The target is the ribosome assembly RNA-binding protein YhbY: MSLSQAQKKAFRSIGHHLDPVVTVSENGLSEGVIAELNRALSDHELVKVKLALPERDDRTAMLEELVAASGGELVQKIGKVALLYRHNPKGNPKLSNIKRFEEHHGRR

The starting antibody Fv, numbered sequentially along each chain: VH: QVHLVQSGAEVKKPGASVKVSCKASGYTPTAYIIHWVRQAPGQRLEWMGWINTEVGNARYSQKFQDRVTITRDTSASTAYMELSSLRSEDTAVYYCALAKILDRRLYLEIWGQGTMVTVSS VL: DIVMTQSPDSLAVSLGERATINCKSSQNLLSRSFNKNRLAWYQQKPGQPPKLLFYWASTRASGVPDRFSGSGSGTDFTLTISSLQAEDVAVYYCHQNSFSKSTFGGGTKVEIK

A model of the two together, with the target as the first chain:
Amino acid sequence: MSLSQAQKKAFRSIGHHLDPVVTVSENGLSEGVIAELNRALSDHELVKVKLALPERDDRTAMLEELVAASGGELVQKIGKVALLYRHNPKGNPKLSNIKRFEEHHGRR
Amino acid sequence: QVHLVQSGAEVKKPGASVKVSCKASGYTPTAYIIHWVRQAPGQRLEWMGWINTEVGNARYSQKFQDRVTITRDTSASTAYMELSSLRSEDTAVYYCALAKILDRRLYLEIWGQGTMVTVSS
Amino acid sequence: DIVMTQSPDSLAVSLGERATINCKSSQNLLSRSFNKNRLAWYQQKPGQPPKLLFYWASTRASGVPDRFSGSGSGTDFTLTISSLQAEDVAVYYCHQNSFSKSTFGGGTKVEIK
């Protein structure tokens, strides 16, 4: 099920403070990069990736590859960084960037 | 080697649905994409959509998105394409084809044998 | 959507002669970061599924005879059969895949003159 606009807006706020977990360069999309991205999405649900490619069209194409390979949903793309989201109902809430943010707000 | 084996020919009436299977044999599926492409008699190849067999996300051609559903069963190493509300112009050979994710899915390396679907009154 | 236009629609060539098939894309298929064109060629013989000939426009797939060559960049691409053989009678398709959508050319039927 795809994210609502309200969910995307909330996730962009959380993602603003994240460091990239994966960088994709001119070496392309390797098995290691895919495995690392899938692990990060399973653990954290919301992750930031860096597209270290000089051309905008190439960054757009690589992002489509990453979405196809991971099943992550694009939340935001700004310049050379993008936010991807993949829900993991069986994940550890202590690792989730979404659930940790929600607990922080719920304790206010 | 991976081989794609499709289900047998189907004869359907207008308004019915058809579900074609595509089984990957030789190796267990890894992160790869199955595309569905059809070809009406004497016509060009026409892309319908794809599915990532590991995670289950799919993408559809705008022409077919209202009538096609692509699914998979990872335990059976099988992808499925279901086309609903069949019309006579849906008479075609339906192919599945495999693209490796690491090769950036720019080409369809392995093709199934094709499944003839005939839609007639 | 990217439009792929092939020419000619059909081509009759004498055995041993050169066959030339053209493909134009409505958009530039060159990935500058990777220096690769997102274009493939397929051969389809009667009653058979398509068979991959070239990917990245000019990279030969396994088992494709040396008489076949792929060339071009950007929006204009060419498949050449330097010396046509009887087994080369087929329809040839160019293909682009942008990962969100996939487009085939209209095909070029190659026959023996």

Every structure and effect on binding described here comes from computation rather than experiment.

## Mutant 1

Q: What does F to N at VL position 99, in CDR-L3, do?

A: Predicted affinity falls. VL F99 rests against target E65, whereas asparagine only grazes E64. VL R38 gains a salt bridge to E65, but that apparently cannot replace a large nonpolar side chain. The starting design remains the incumbent.

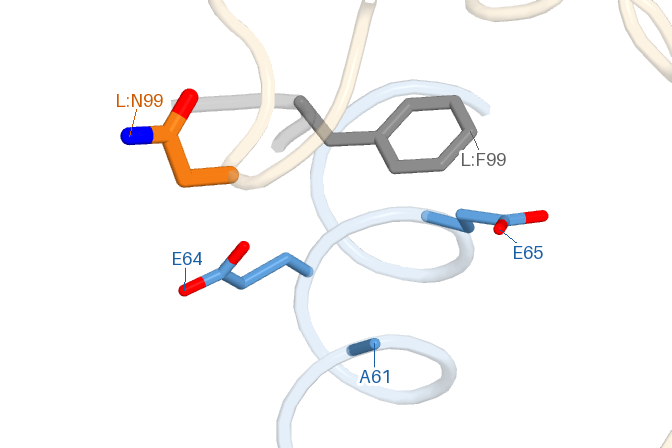
F to N at VL position 99 near target A61, E64 and E65, with the old side chain gray, the new one orange and target residues blue. Throughout, dashed lines are the polar contacts of just the one model drawn; the text follows the consensus of the predictions, so the two can differ.

## Mutant 2

Q: How does V to Y at VH position 55 fare together with R to S at VH position 105?

A: Predicted affinity rises, making this the incumbent. In CDR-H2, V55 touches target S70; tyrosine also reaches N38, G71 and R86, hydrogen bonding to R86. Neither residue at VH 105 holds a steady contact, so the ring's reach is the likelier cause, though the mutations are not separated.

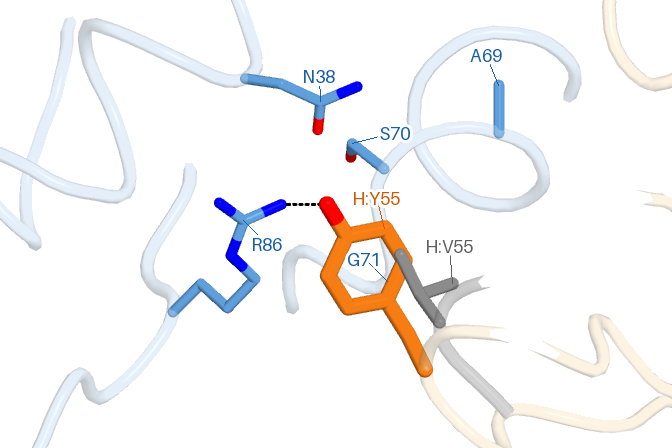
V to Y at VH position 55, with target N38, S70, G71 and R86.

## Mutant 3

Q: What follows from three VH mutations: N to S at position 52, Y to I at position 55 and L to F at position 102?

A: The mutant is far less likely to bind, by the model, and is discarded. In the incumbent, VH N52 hydrogen bonds to the backbone of target A68 and A69, Y55 covers the neighboring loop, and L102 meets L29, S30 and E31. The mutant cannot be placed reliably, and any of the changes could be responsible.

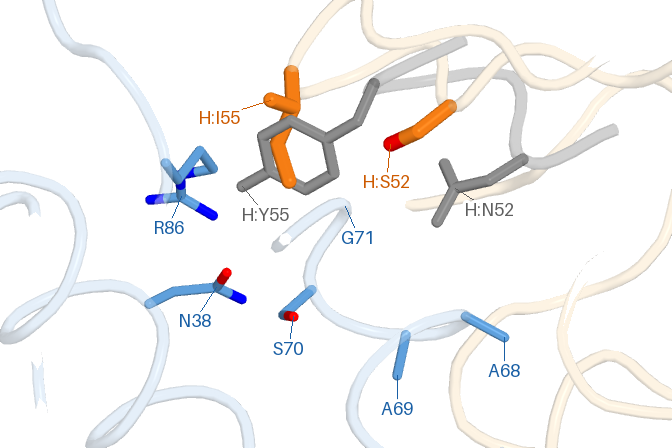
Y to I at VH position 55 and N to S at VH position 52, with target N38, A68, A69 and R86.

## Mutant 4

Q: What about Y to N at VH position 55 alone?

A: Predicted affinity falls sharply, no dependable binding arrangement emerges, and tyrosine stays. Asparagine is probably too short to span target N38 to R86. Yet small valine served in the starting design, so the lack of nonpolar surface may matter as well as reach.

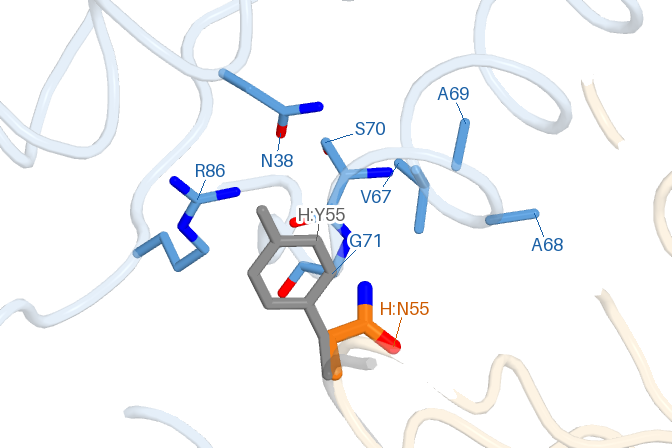
Y to N at VH position 55, laid onto the earlier design's pose, with target N38, S70, G71 and R86.

## Mutant 5

Q: What is the effect of R to G at VH position 104, in CDR-H3?

A: The mutation is computed to be favorable and joins the incumbent. VH R104 originally formed a salt bridge with target E65, but by now has no stable contact. Glycine hydrogen bonds to E65 through its backbone, perhaps because the loop can settle closer.

Nearby, VH D103 gains a hydrogen bond to the target's L29 backbone, VH I33 meets A68, and VH I101 shifts from A69 to E65. VH L102 loses S30 and E31.

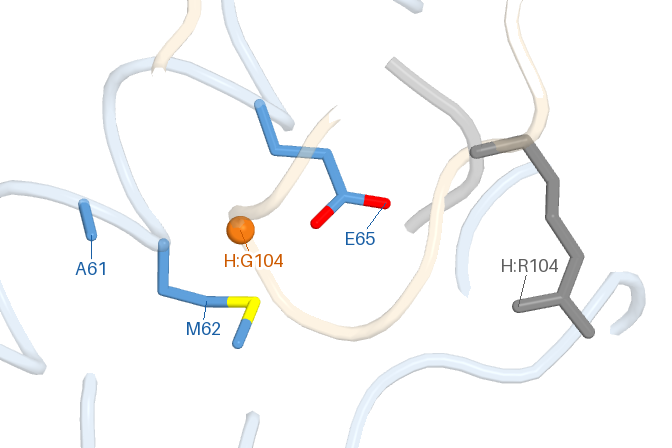
R to G at VH position 104, with the old binder laid onto the new pose beside target A61, M62 and E65.

## Mutant 6

Q: How does the design respond to F to G at VL position 34, in CDR-L1?

A: It becomes less likely to bind, by the model. The ring of VL F34 lies against target E26, G28, L53 and M62, while glycine merely brushes E26. The hydrogen bond from VL S31 to target D58 also disappears. Uncovering this partly hydrophobic patch probably explains the loss, and F34 is retained.

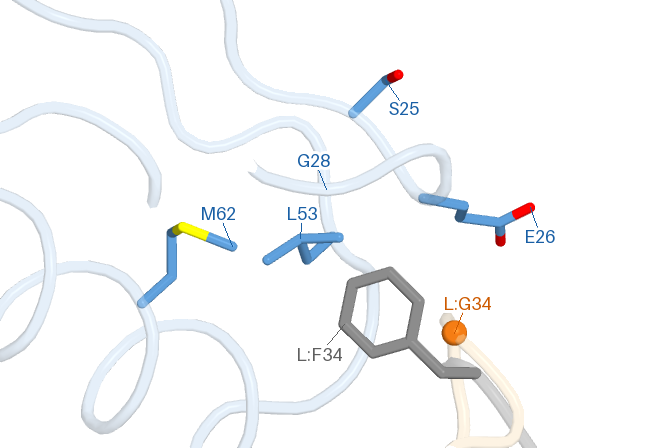
F to G at VL position 34, with target E26, G28, L53 and M62.

## Mutant 7

Q: What happens with N to F at VH position 52 and I to K at VH position 101?

A: The pair is computed to be strongly unfavorable and is dropped. Phenylalanine cannot reproduce the hydrogen bonds from VH N52 to the target backbone. Lysine might seem to suit target E65, which VH I101 touches, but without a trustworthy model of the complex its contribution is unknown.

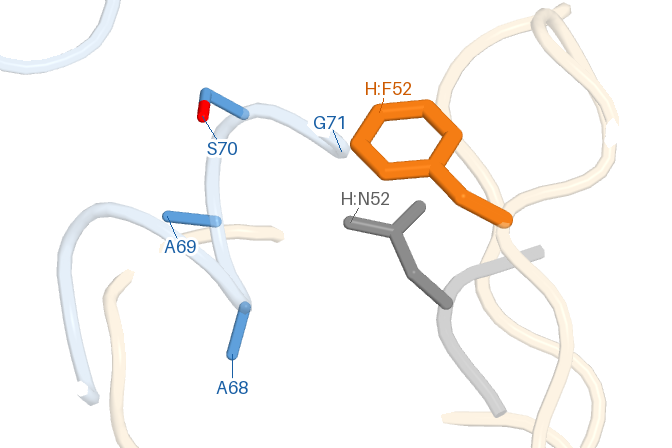
N to F at VH position 52, with target A68, A69, S70 and G71.

## Mutant 8

Q: How does Y to N at VH position 55 fare now that VH G104 is present?

A: Again predicted affinity falls steeply, leaving the binder's placement uncertain and the incumbent unchanged. The altered CDR-H3 apparently cannot compensate for removing the tyrosine that covers target N38, S70, G71 and R86.

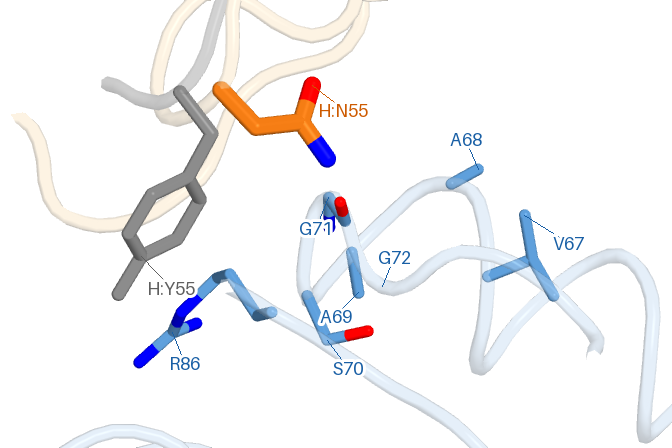
Y to N at VH position 55, overlaid on the earlier design's pose, with target S70, G71 and R86.

## Mutant 9

Q: What does I to L at VH position 101 change?

A: Predicted affinity is about the same, so isoleucine stays. Both isomers lean against target E65, suggesting that this contact tolerates different branching in a nonpolar side chain of this size.

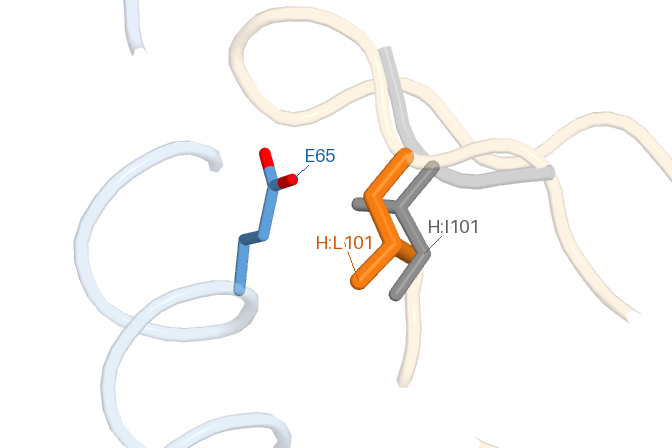
I to L at VH position 101, beside target E65.

## Mutant 10

Q: What comes of S to N at VL position 31 with R to L at VL position 38?

A: Predicted affinity falls, and neither mutation is kept. In the incumbent, both CDR-L1 residues engage target D58, serine by a hydrogen bond and arginine by a salt bridge. Asparagine only skims A61, and leucine finds no lasting partner. Depriving the carboxylate of these partners plausibly hurts, though neither mutation can be blamed alone.

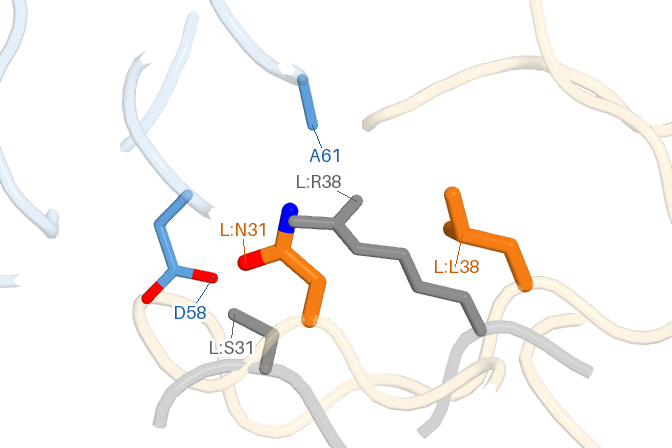
S to N at VL position 31 and R to L at VL position 38, with target D58 and A61.

## Mutant 11

Q: How do N to E at VH position 52 and F to M at VL position 99 perform together?

A: By the model, binding becomes much less likely, and both are set aside. No reliable complex is predicted. Glutamate cannot donate hydrogen bonds as VH N52 does, and it brings negative charge toward the carbonyls at a target helix's end. Methionine could plausibly cover target E64, E65 and A68 as VL F99 does, so glutamate is the stronger suspect.

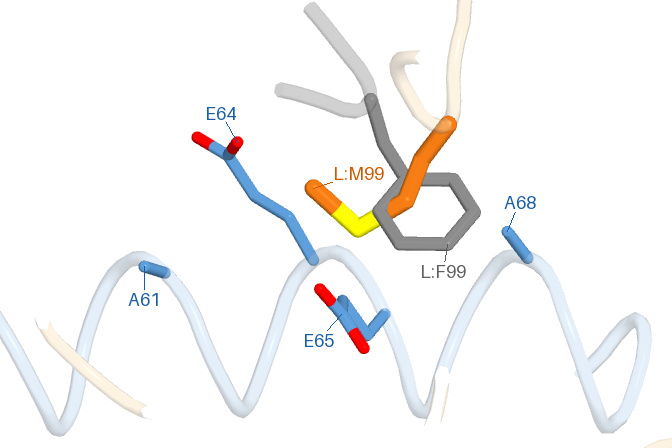
F to M at VL position 99, with target E64, E65 and A68.

## Mutant 12

Q: What results from N to Y at VH position 57, R to F at VL position 32 and F to L at VL position 99?

A: The combination is computed to be highly unfavorable, and the incumbent stands. The mutations remove the VH N57 amide that hydrogen bonds to the backbone of target V67 and A68, the VL R32 charge beside E55, and the VL F99 ring. With the mutant's position unresolved, these costs cannot be separated.

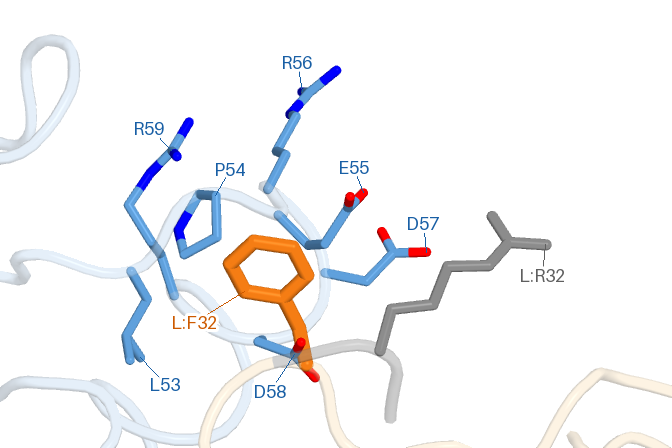
R to F at VL position 32, laid onto the earlier design's pose, with target P54, E55 and D58.

## Mutant 13

Q: What is the outcome of I to V at VH position 33, R to K at VL position 32 and F to M at VL position 99?

A: Predicted affinity rises, and all three enter the incumbent. VL K32 keeps the contact with target E55, and VL M99 those with E64, E65 and A68. In CDR-H1, V33 loses isoleucine's hold on A68.

These contacts do not explain the gain, which may come from adjustments elsewhere: VH A31 reaches target I34, VH Y55 hydrogen bonds to N38, and VH I101 regains A69, although VL R38 loses its salt bridge to D58. Methionine's acceptance here strengthens the case against VH E52 in mutant 11.

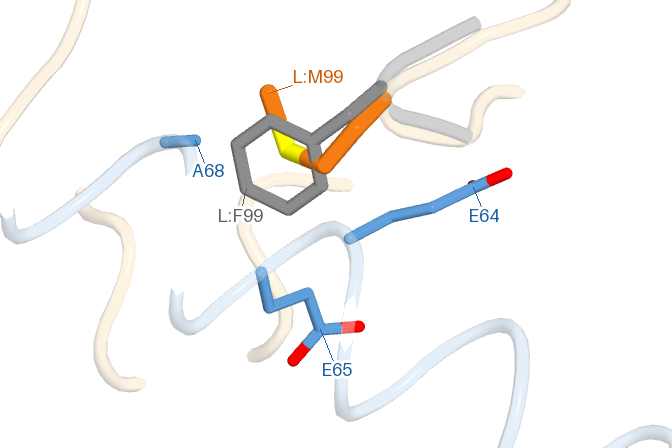
F to M at VL position 99, beside target E64, E65 and A68.

## Mutant 14

Q: What do S to A at VH position 105 and S to I at VL position 31 do?

A: Predicted affinity hardly moves, and the incumbent is kept. VH A105 lightly touches target M62 and E65, where serine had no steady contact. VL I31 trades a hydrogen bond to D58 for packing against it. That bond therefore seems replaceable, at least in this combination.

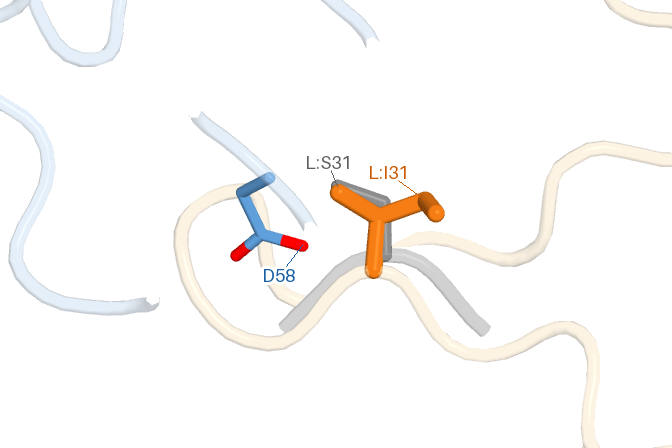
S to I at VL position 31, beside target D58.

## What the target wants

The best design is mutant 13, with predicted affinity far above the start and a confidently modelled interface: VH: QVHLVQSGAEVKKPGASVKVSCKASGYTPTAYVIHWVRQAPGQRLEWMGWINTEYGNARYSQKFQDRVTITRDTSASTAYMELSSLRSEDTAVYYCALAKILDGSLYLEIWGQGTMVTVSS VL: DIVMTQSPDSLAVSLGERATINCKSSQNLLSKSFNKNRLAWYQQKPGQPPKLLFYWASTRASGVPDRFSGSGSGTDFTLTISSLQAEDVAVYYCHQNSMSKSTFGGGTKVEIK

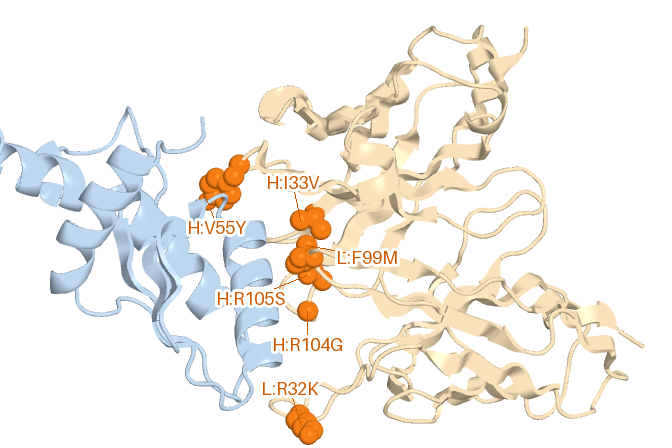
The final complex, with the target pale blue, the binder pale orange and side chains that differ from the start as orange spheres.

Around the helix end at target V67 to A69, the predictions favor VH W50 against A68, asparagines at VH 52 and 57 bonding to the backbone, and tyrosine at VH 55 reaching N38 and R86. Every mutant replacing either asparagine fares far worse, though always with other mutations present.

Along target E64, E65 and A68, they favor nonpolar side chains despite the acidic surface: phenylalanine or methionine at VL 99, and isoleucine or leucine at VH 101. Glycine is preferred to arginine at VH 104, while VH L102 covers target S30 and E31.

In CDR-L1, they favor VL F34 over target L53 and M62, a basic VL 32 beside E55, and polar partners such as VL S33 for D58. VL R38 ends up paired with target E65.

The predictions argue against asparagine at VH 55 or VL 99, glycine at VL 34, and giving up VL S31 and R38 together.